The target is a DUF1858 domain-containing protein from Eubacteriales.

Target sequence: MIVLNEKVIDFNKTIYELCSSDQSISRILAEIGFTDILKLGMINTVGRFMTIPKGASLKKLDLNMVIQAFKEQGYVVIT

Starting nanobody, numbered sequentially along the chain: QVQLQESGGGLVQPGGSLRLSCAASGSIDSDYLLGWYRQAPGKQREQVATILDPSSTHYADSVKGRFTISRDNAKNTVYLQMNSLKPEDTAVYYCNAQDFRYLSPRGNSWGQGTQVTVSS

Predicted complex (target, then binder):
């Protein structure tokens, strides 16, 4: 029996937590347009309190498009 | 851009307590990350505590359990309660406000600082 292993991204976690656990998440976020938050000083301060949904809202990005970008990279997205 | 003014610094003996206040001249809301930083002579400025809301805080390891950050948005004020003070807490303490909507210098404000000296 083959057990499927899936990459999981929990959108309820902070950007700091997500990027600390999986460096691929920061690359995907940069491609989507989250460049300012990913600078080292910002990720250690603002990033400890910012979530992907909150960041998308502030940047006026469609959250569904963000979710789809992660799904295309093989993530199961928890909202 | 808000203007920030710290108060409450001073000289205190080891084991003592101080409460710092930082008054904002502009309106602060739930999209402002507020914090306290400190700088000792010859050292880089370091984060002490930050707060977004009462359930969302971060503390430097060196102050966990001794310092408590809080905010009162109705009074446009952020506080730092400092207990069990040690000589190594001696520094100028700065208030900071970062507007989440503007992750640039325009959205970031610093106070002028207040001196805290812990010495017998």
């Amino acid at each position: 029996m083959i057990v499927l292993n899936e990459k999981v991204i929990d959108f309820n976690k902070t950007i700091y937590e997500l990027c600390s656990s999986d460096q691929s998440i920061s690359r995907i976020l940069a491609e989507i347009g989250f460049t300012d938050i990913l600078k080292l000083g910002m990720i250690n301060t603002v990033g400890r309190f910012m979530t992907i949904p909150k960041g998308a809202s502030l940047k006026k990005l469609d959250l569904n498009m963000v979710i789809q970008a992660f799904k295309e990279q093989g993530y199961v997205v928890i909202t | 851009q808000v203007q920030l003014q710290e108060s409450g610094g001073g000289l205190v003996q080891p084991g003592g307590s101080l409460r710092l206040s930082c008054a904002a001249s502009g309106s602060i809301d739930s999209d402002y990350l507020l914090g306290w930083y400190r700088q000792a002579p010859g050292k880089q400025r370091e984060q002490v505590a930050t707060i977004l809301d009462p359930s969302s805080t971060h503390y430097a390891d060196s102050v966990k359990g001794r310092f408590t950050i809080s905010r009162d948005n109705a009074k446009n004020t952020v506080y730092l309660q400092m207990n069990s003070l040690k000589p190594e807490d001696t520094a100028v303490y700065y208030c900071n406000a970062q507007d989440f909507r503007y992750l640039s210098p325009r959205g970031n404000s610093w106070g002028q600082g207040t001196q805290v000296t812990v010495s017998s």

All structures and binding effects described here were computed, and none was measured.

## Mutant 1: H58Y and Q98H

The binder's H58, in CDR2, lay against target R48 and F49, while Q98 in CDR3 only grazed target M42 and V46. The paired substitutions were predicted to enhance affinity, and this mutant became the working design.

Y58 kept the same partners, and H98 settled against M42 and V46, perhaps because a ring offers them a broader surface. The binder's Y37 reached target T45, while its Q47 and L103 formed hydrogen bonds to the backbones of target N44 and I37, respectively. Binder F100 lost target L58, and L103 lost target V46. Neither change could be credited alone.

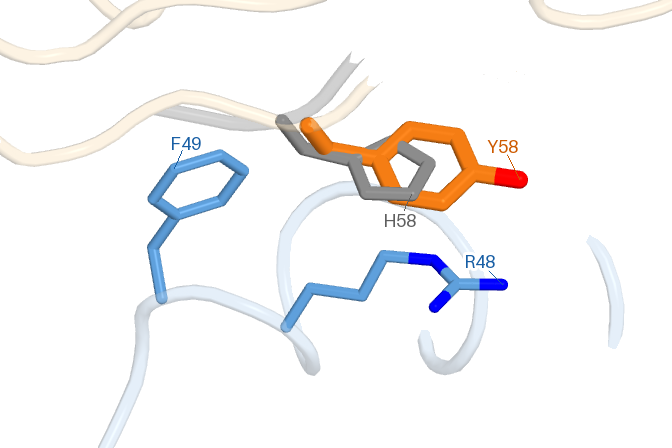
H58Y beside target R48 and F49, with the old side chain gray, the new one orange and target residues blue. The close-ups each come from a single predicted structure, whose polar contacts are dashed; the text follows the consensus of the predictions, so the two can differ.

## Mutant 2: F100I and L103K

In CDR3, F100 covered target V46, F49 and M50. Binder L103, besides its backbone hydrogen bond, nestled against target M50, G55, L58 and K59. Applied to the working design, the two changes were predicted to disfavor binding strongly.

No reliable pose emerged, so new contacts could not be assigned. Isoleucine may have fitted poorly in place of the ring, or lysine may have brought an unwelcome charge near target K59.

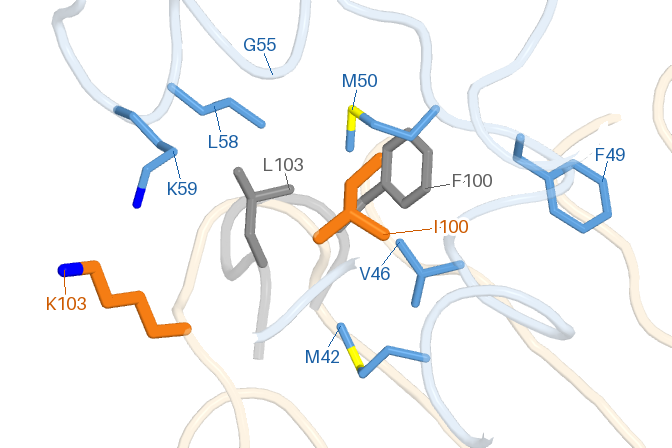
F100I and L103K laid onto the earlier design's pose, near target V46, F49, M50, L58 and K59.

## Mutant 3: T50Y and Y58M

The binder's T50 and Y58 both touched target F49, and Y58 also met target R48. These changes yielded a binder expected to grip the target far less firmly than the working design.

Binder Y50 touched target T45 and F49, M58 kept both partners, and Q47 added contact with target N44. The contacts did not explain the loss, though crowding by the larger tyrosine or removal of the ring at binder position 58 could have contributed.

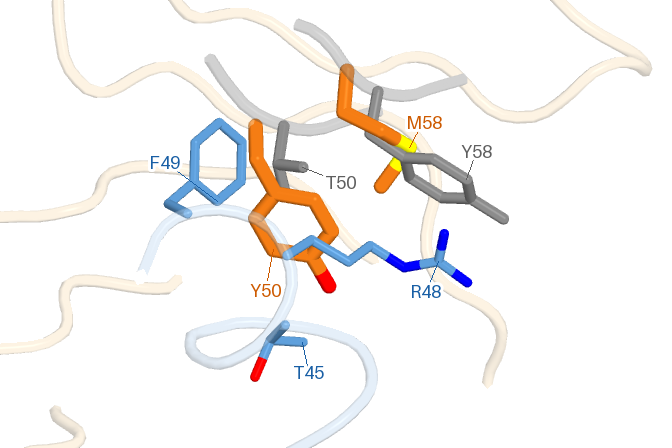
T50Y and Y58M beside target T45, R48 and F49.

## Mutant 4: L52S

L52, in CDR2, rested on target F49. The binder bearing L52S was predicted to engage the target less tightly than the working design did.

Serine still reached F49, but a small polar side chain probably covered the aromatic ring less well than leucine.

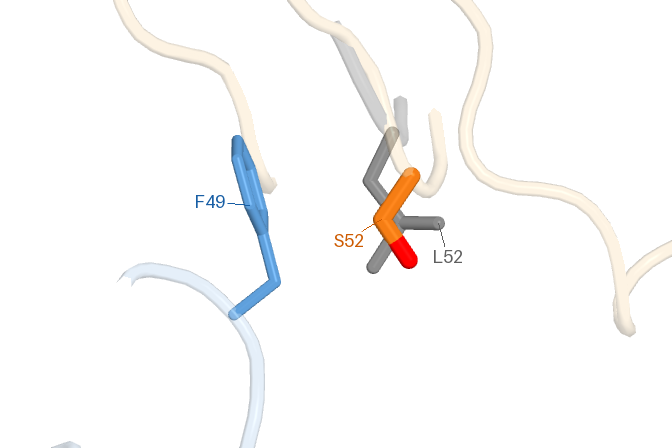
L52S next to target F49.

## Mutant 5: S56H and F100Y

The binder's S56 bordered target F49, and its F100 contacted target V46, F49 and M50. Together, the substitutions reduced predicted affinity.

H56 and Y100 retained those partners, and Y100 added a hydrogen bond to the backbone of F49. However, binder Q47 lost its bond to target N44. The new bond may not have repaid the cost of placing more polar atoms against a hydrophobic patch.

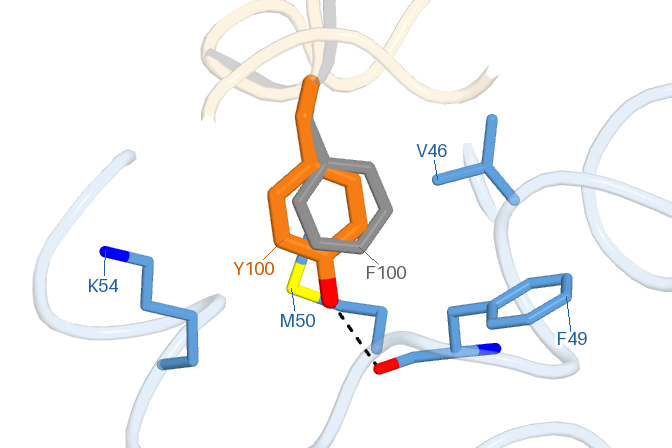
F100Y among target V46, F49, M50 and K54.

## Mutant 6: T57W

T57, in CDR2, made only glancing contact with target F49. Applied to the working design, T57W was computed to be roughly binding-neutral and was not kept.

Even tryptophan merely brushed F49, suggesting that this side chain pointed mostly away from the target.

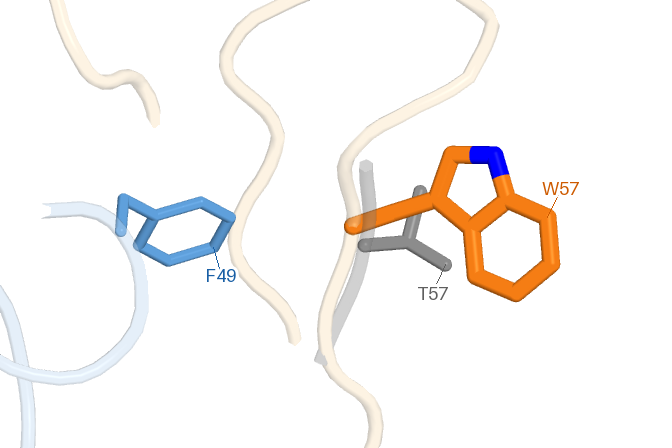
T57W near target F49.

## Mutant 7: L52I and Y102S

The binder's L52 leaned on target F49, while Y102 in CDR3 skimmed target M42. The resulting binder was modelled to grip less firmly than the working design.

I52 stayed on F49, but S102 made no lasting contact. New contacts from binder F100 to target K54 and binder P105 to target D36 did not compensate. Either isoleucine's different branching or the missing tyrosine ring could have been responsible.

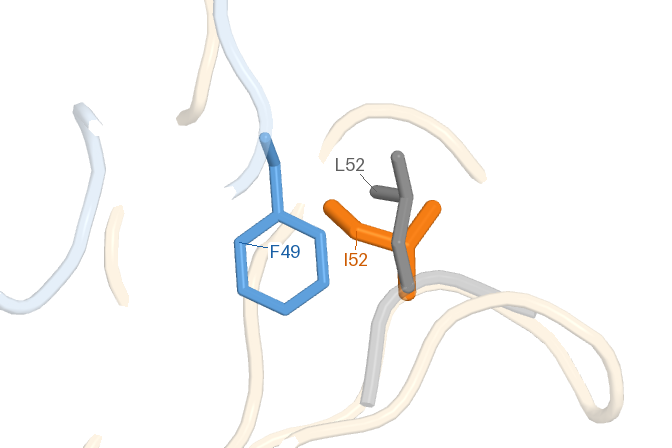
L52I beside target F49.

## Mutant 8: L52G

This change removed the binder's leucine side chain that lay against target F49. The mutant was expected to engage the target less tightly than the working design.

Glycine scarcely reached F49, and binder Q47 lost its hydrogen bond to target N44. As with serine, the likely cause was lost hydrophobic coverage of the ring.

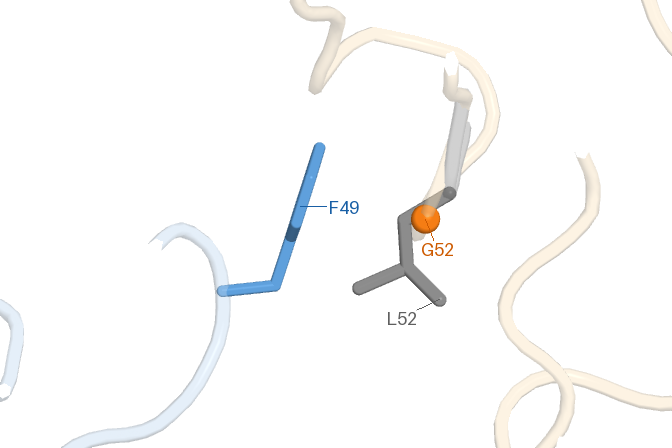
L52G near target F49.

## Mutant 9: T50V and F100P

Binder T50 contacted target F49, as did F100, which also met target V46 and M50. The substitutions sharply reduced predicted affinity.

The mutant could not be placed on the target with confidence. Valine is close to threonine in shape, whereas proline removes the aromatic ring and constrains the backbone. F100P was therefore the likelier cause, though it was not tested alone.

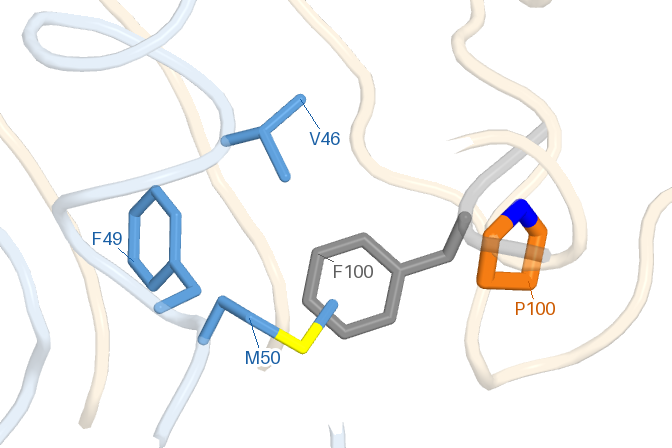
F100P with target V46, F49 and M50.

## Mutant 10: L33M and F100I

L33, in CDR1, sat against target V46 and F49, both shared with binder F100, which also touched target M50. Applied to the working design, these changes strongly disfavored binding in the prediction.

M33 kept its partners and added target T45, but I100 left F49 and only grazed target V46, M50 and L58. Binder Q47 also lost its bond to target N44. Both mutants carrying I100 fared badly, hinting that a short side chain branched near the backbone could not fill this space.

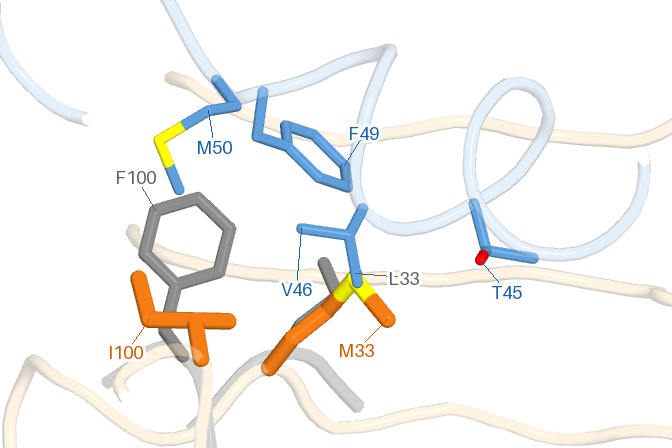
L33M and F100I beside target T45, V46, F49 and M50.

## Mutant 11: L103G

The binder's L103 touched target M50, G55, L58 and K59 and bonded to the backbone of target I37. L103G yielded a binder predicted to grip about as firmly as the working design, and it was not carried forward.

G103 had no stable contact, and the pose shifted. Binder D31 formed a salt bridge with target K60, L52 reached target L58, and Q47 moved its hydrogen bond from target N44 to T45. Binder Y37 and T50 lost target T45 and F49, respectively. The new arrangement probably offset the losses, so leucine may still have mattered in the original pose.

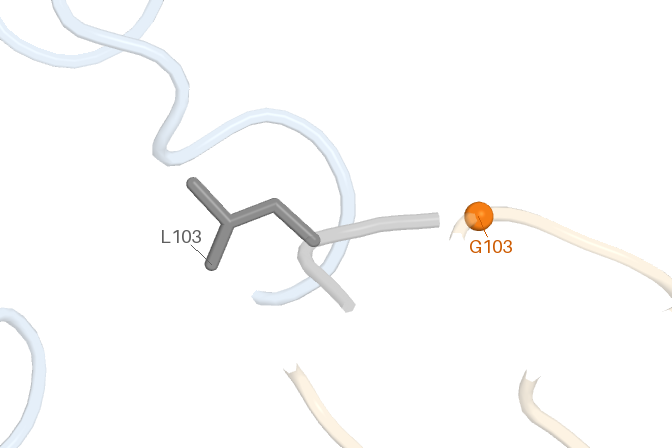
L103G, with the old binder laid onto the new pose and no target residue close enough to be drawn.

## Mutant 12: F100M

The ring of binder F100 lay against target V46, F49 and M50. The binder bearing F100M was predicted to engage the target more tightly, and it became the working design.

M100 kept V46 and F49 but gave up M50, so added contacts did not explain the gain. A long, flexible, nonpolar side chain may have fitted this surface more comfortably than a rigid ring, while reaching further than isoleucine or proline.

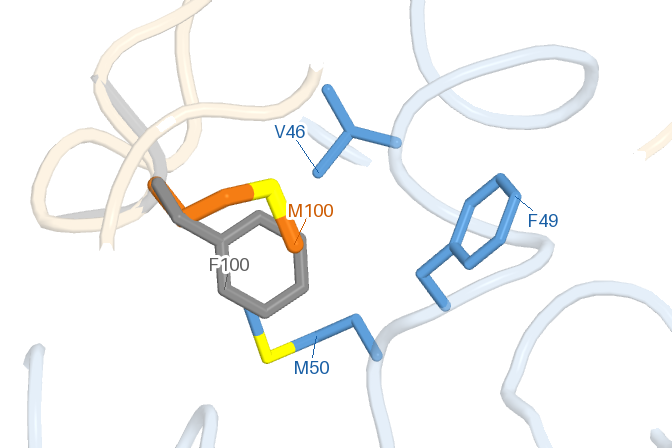
F100M among target V46, F49 and M50.

## Mutant 13: R101V and Y102H

In CDR3, R101 and Y102 lightly touched target L58 and M42, respectively. The substitutions were predicted to reduce affinity greatly.

V101 still grazed L58, while H102 had no consistent partner. Nearby, binder L103 lost its backbone bond to target I37 and its contacts with target M50 and K59. The original pair may have supported the loop shape that positioned L103.

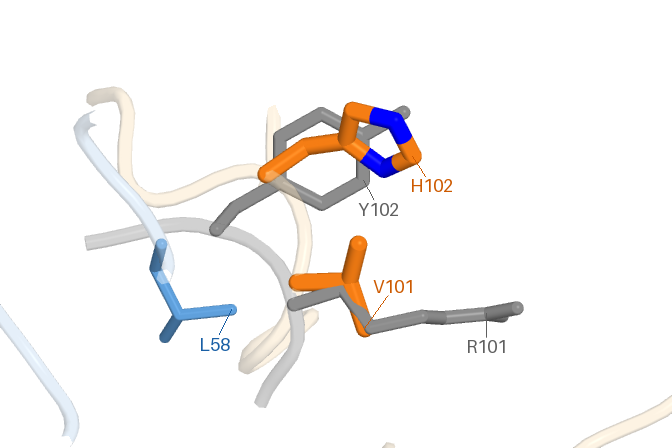
R101V and Y102H near target L58.

## Mutant 14: T57P and Y58F

Binder T57 brushed target F49, and Y58 lay against target R48 and F49. Applied to the working design, the pair was essentially neutral for predicted binding and was not adopted.

Binder P57, F58 and S56 all lost steady contact with F49, while F58 held on to R48. This suggested that these outer contacts with F49 and the tyrosine hydroxyl contributed little.

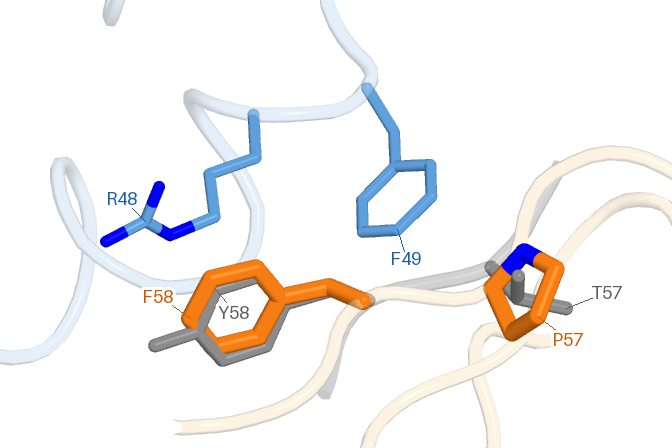
T57P and Y58F beside target R48 and F49.

## Mutant 15: S56L and L103I

The binder's S56 touched target F49, while L103 bonded to target I37 and contacted target M50, G55, L58 and K59. The changes yielded a binder expected to grip much less firmly than the working design.

L56 stayed on F49 and binder P105 gained target D36, but I103 kept only M50 and K59 and lost the backbone bond. Isoleucine may have fitted poorly without prompting the compensating shift seen with glycine, although S56L could also have contributed.

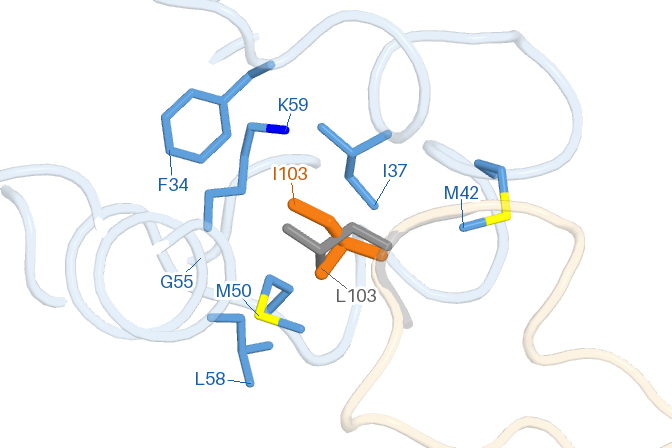
L103I near target I37, M50, G55, L58 and K59.

## Mutant 16: L33I and T57S

Binder L33 rested on target V46 and F49, and T57 was at the fringe of F49. The binder bearing both changes was computed to engage the target less tightly than the working design.

Both positions kept their contacts and binder D31 gained a salt bridge with target K54, but binder M100 lost target V46. Since position 57 had tolerated very different residues, the likelier cause was I33 disturbing the fit around V46.

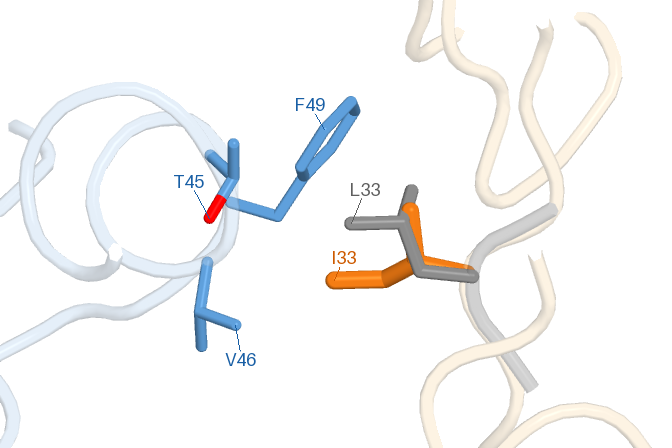
L33I beside target T45, V46 and F49.

## The final design

Mutant 12, carrying H58Y, Q98H and F100M, was the best overall. Its predicted binding was far better than that of the starting nanobody, and its interface was modelled with moderate confidence.

Final sequence: QVQLQESGGGLVQPGGSLRLSCAASGSIDSDYLLGWYRQAPGKQREQVATILDPSSTYYADSVKGRFTISRDNAKNTVYLQMNSLKPEDTAVYYCNAHDMRYLSPRGNSWGQGTQVTVSS

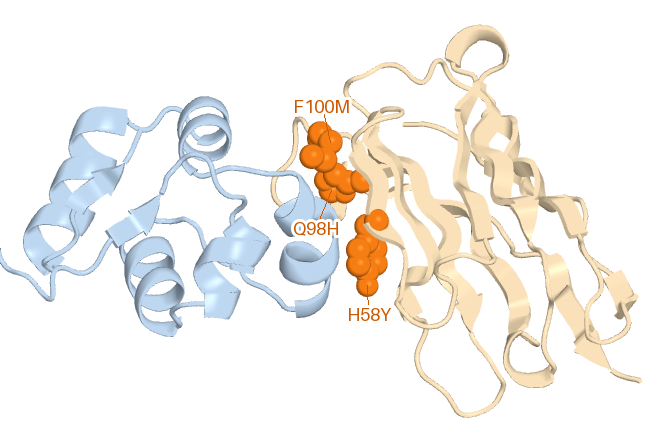
The final complex, with the target pale blue, the binder pale orange and side chains that differ from the start as orange spheres.

## What this target wants from a binder

The predictions favored close, largely nonpolar coverage of target V46 and F49. On the binder, that meant leucine at 33 and 52, a compact threonine at 50 and a flexible methionine at 100. An aromatic ring at binder position 58 suited target R48, and H98, introduced together with Y58, covered target M42 and V46.

In the retained pose, binder L103 fitted against target M50, G55, L58 and K59 and bonded to the backbone of target I37, apparently supported by its neighbors R101 and Y102. The binder's framework contributed through Y37 against target T45 and Q47 bonded to target N44, while position 57 was tolerant.

The predictions disfavored shrinking binder L52. From paired changes, they also cautioned against isoleucine in place of the interface leucines, isoleucine, proline or tyrosine at 100, lysine at 103, and bulkier residues at 50 or 56. Added contacts or hydrogen bonds did not by themselves ensure better predicted binding, and side-chain fit appeared to matter more.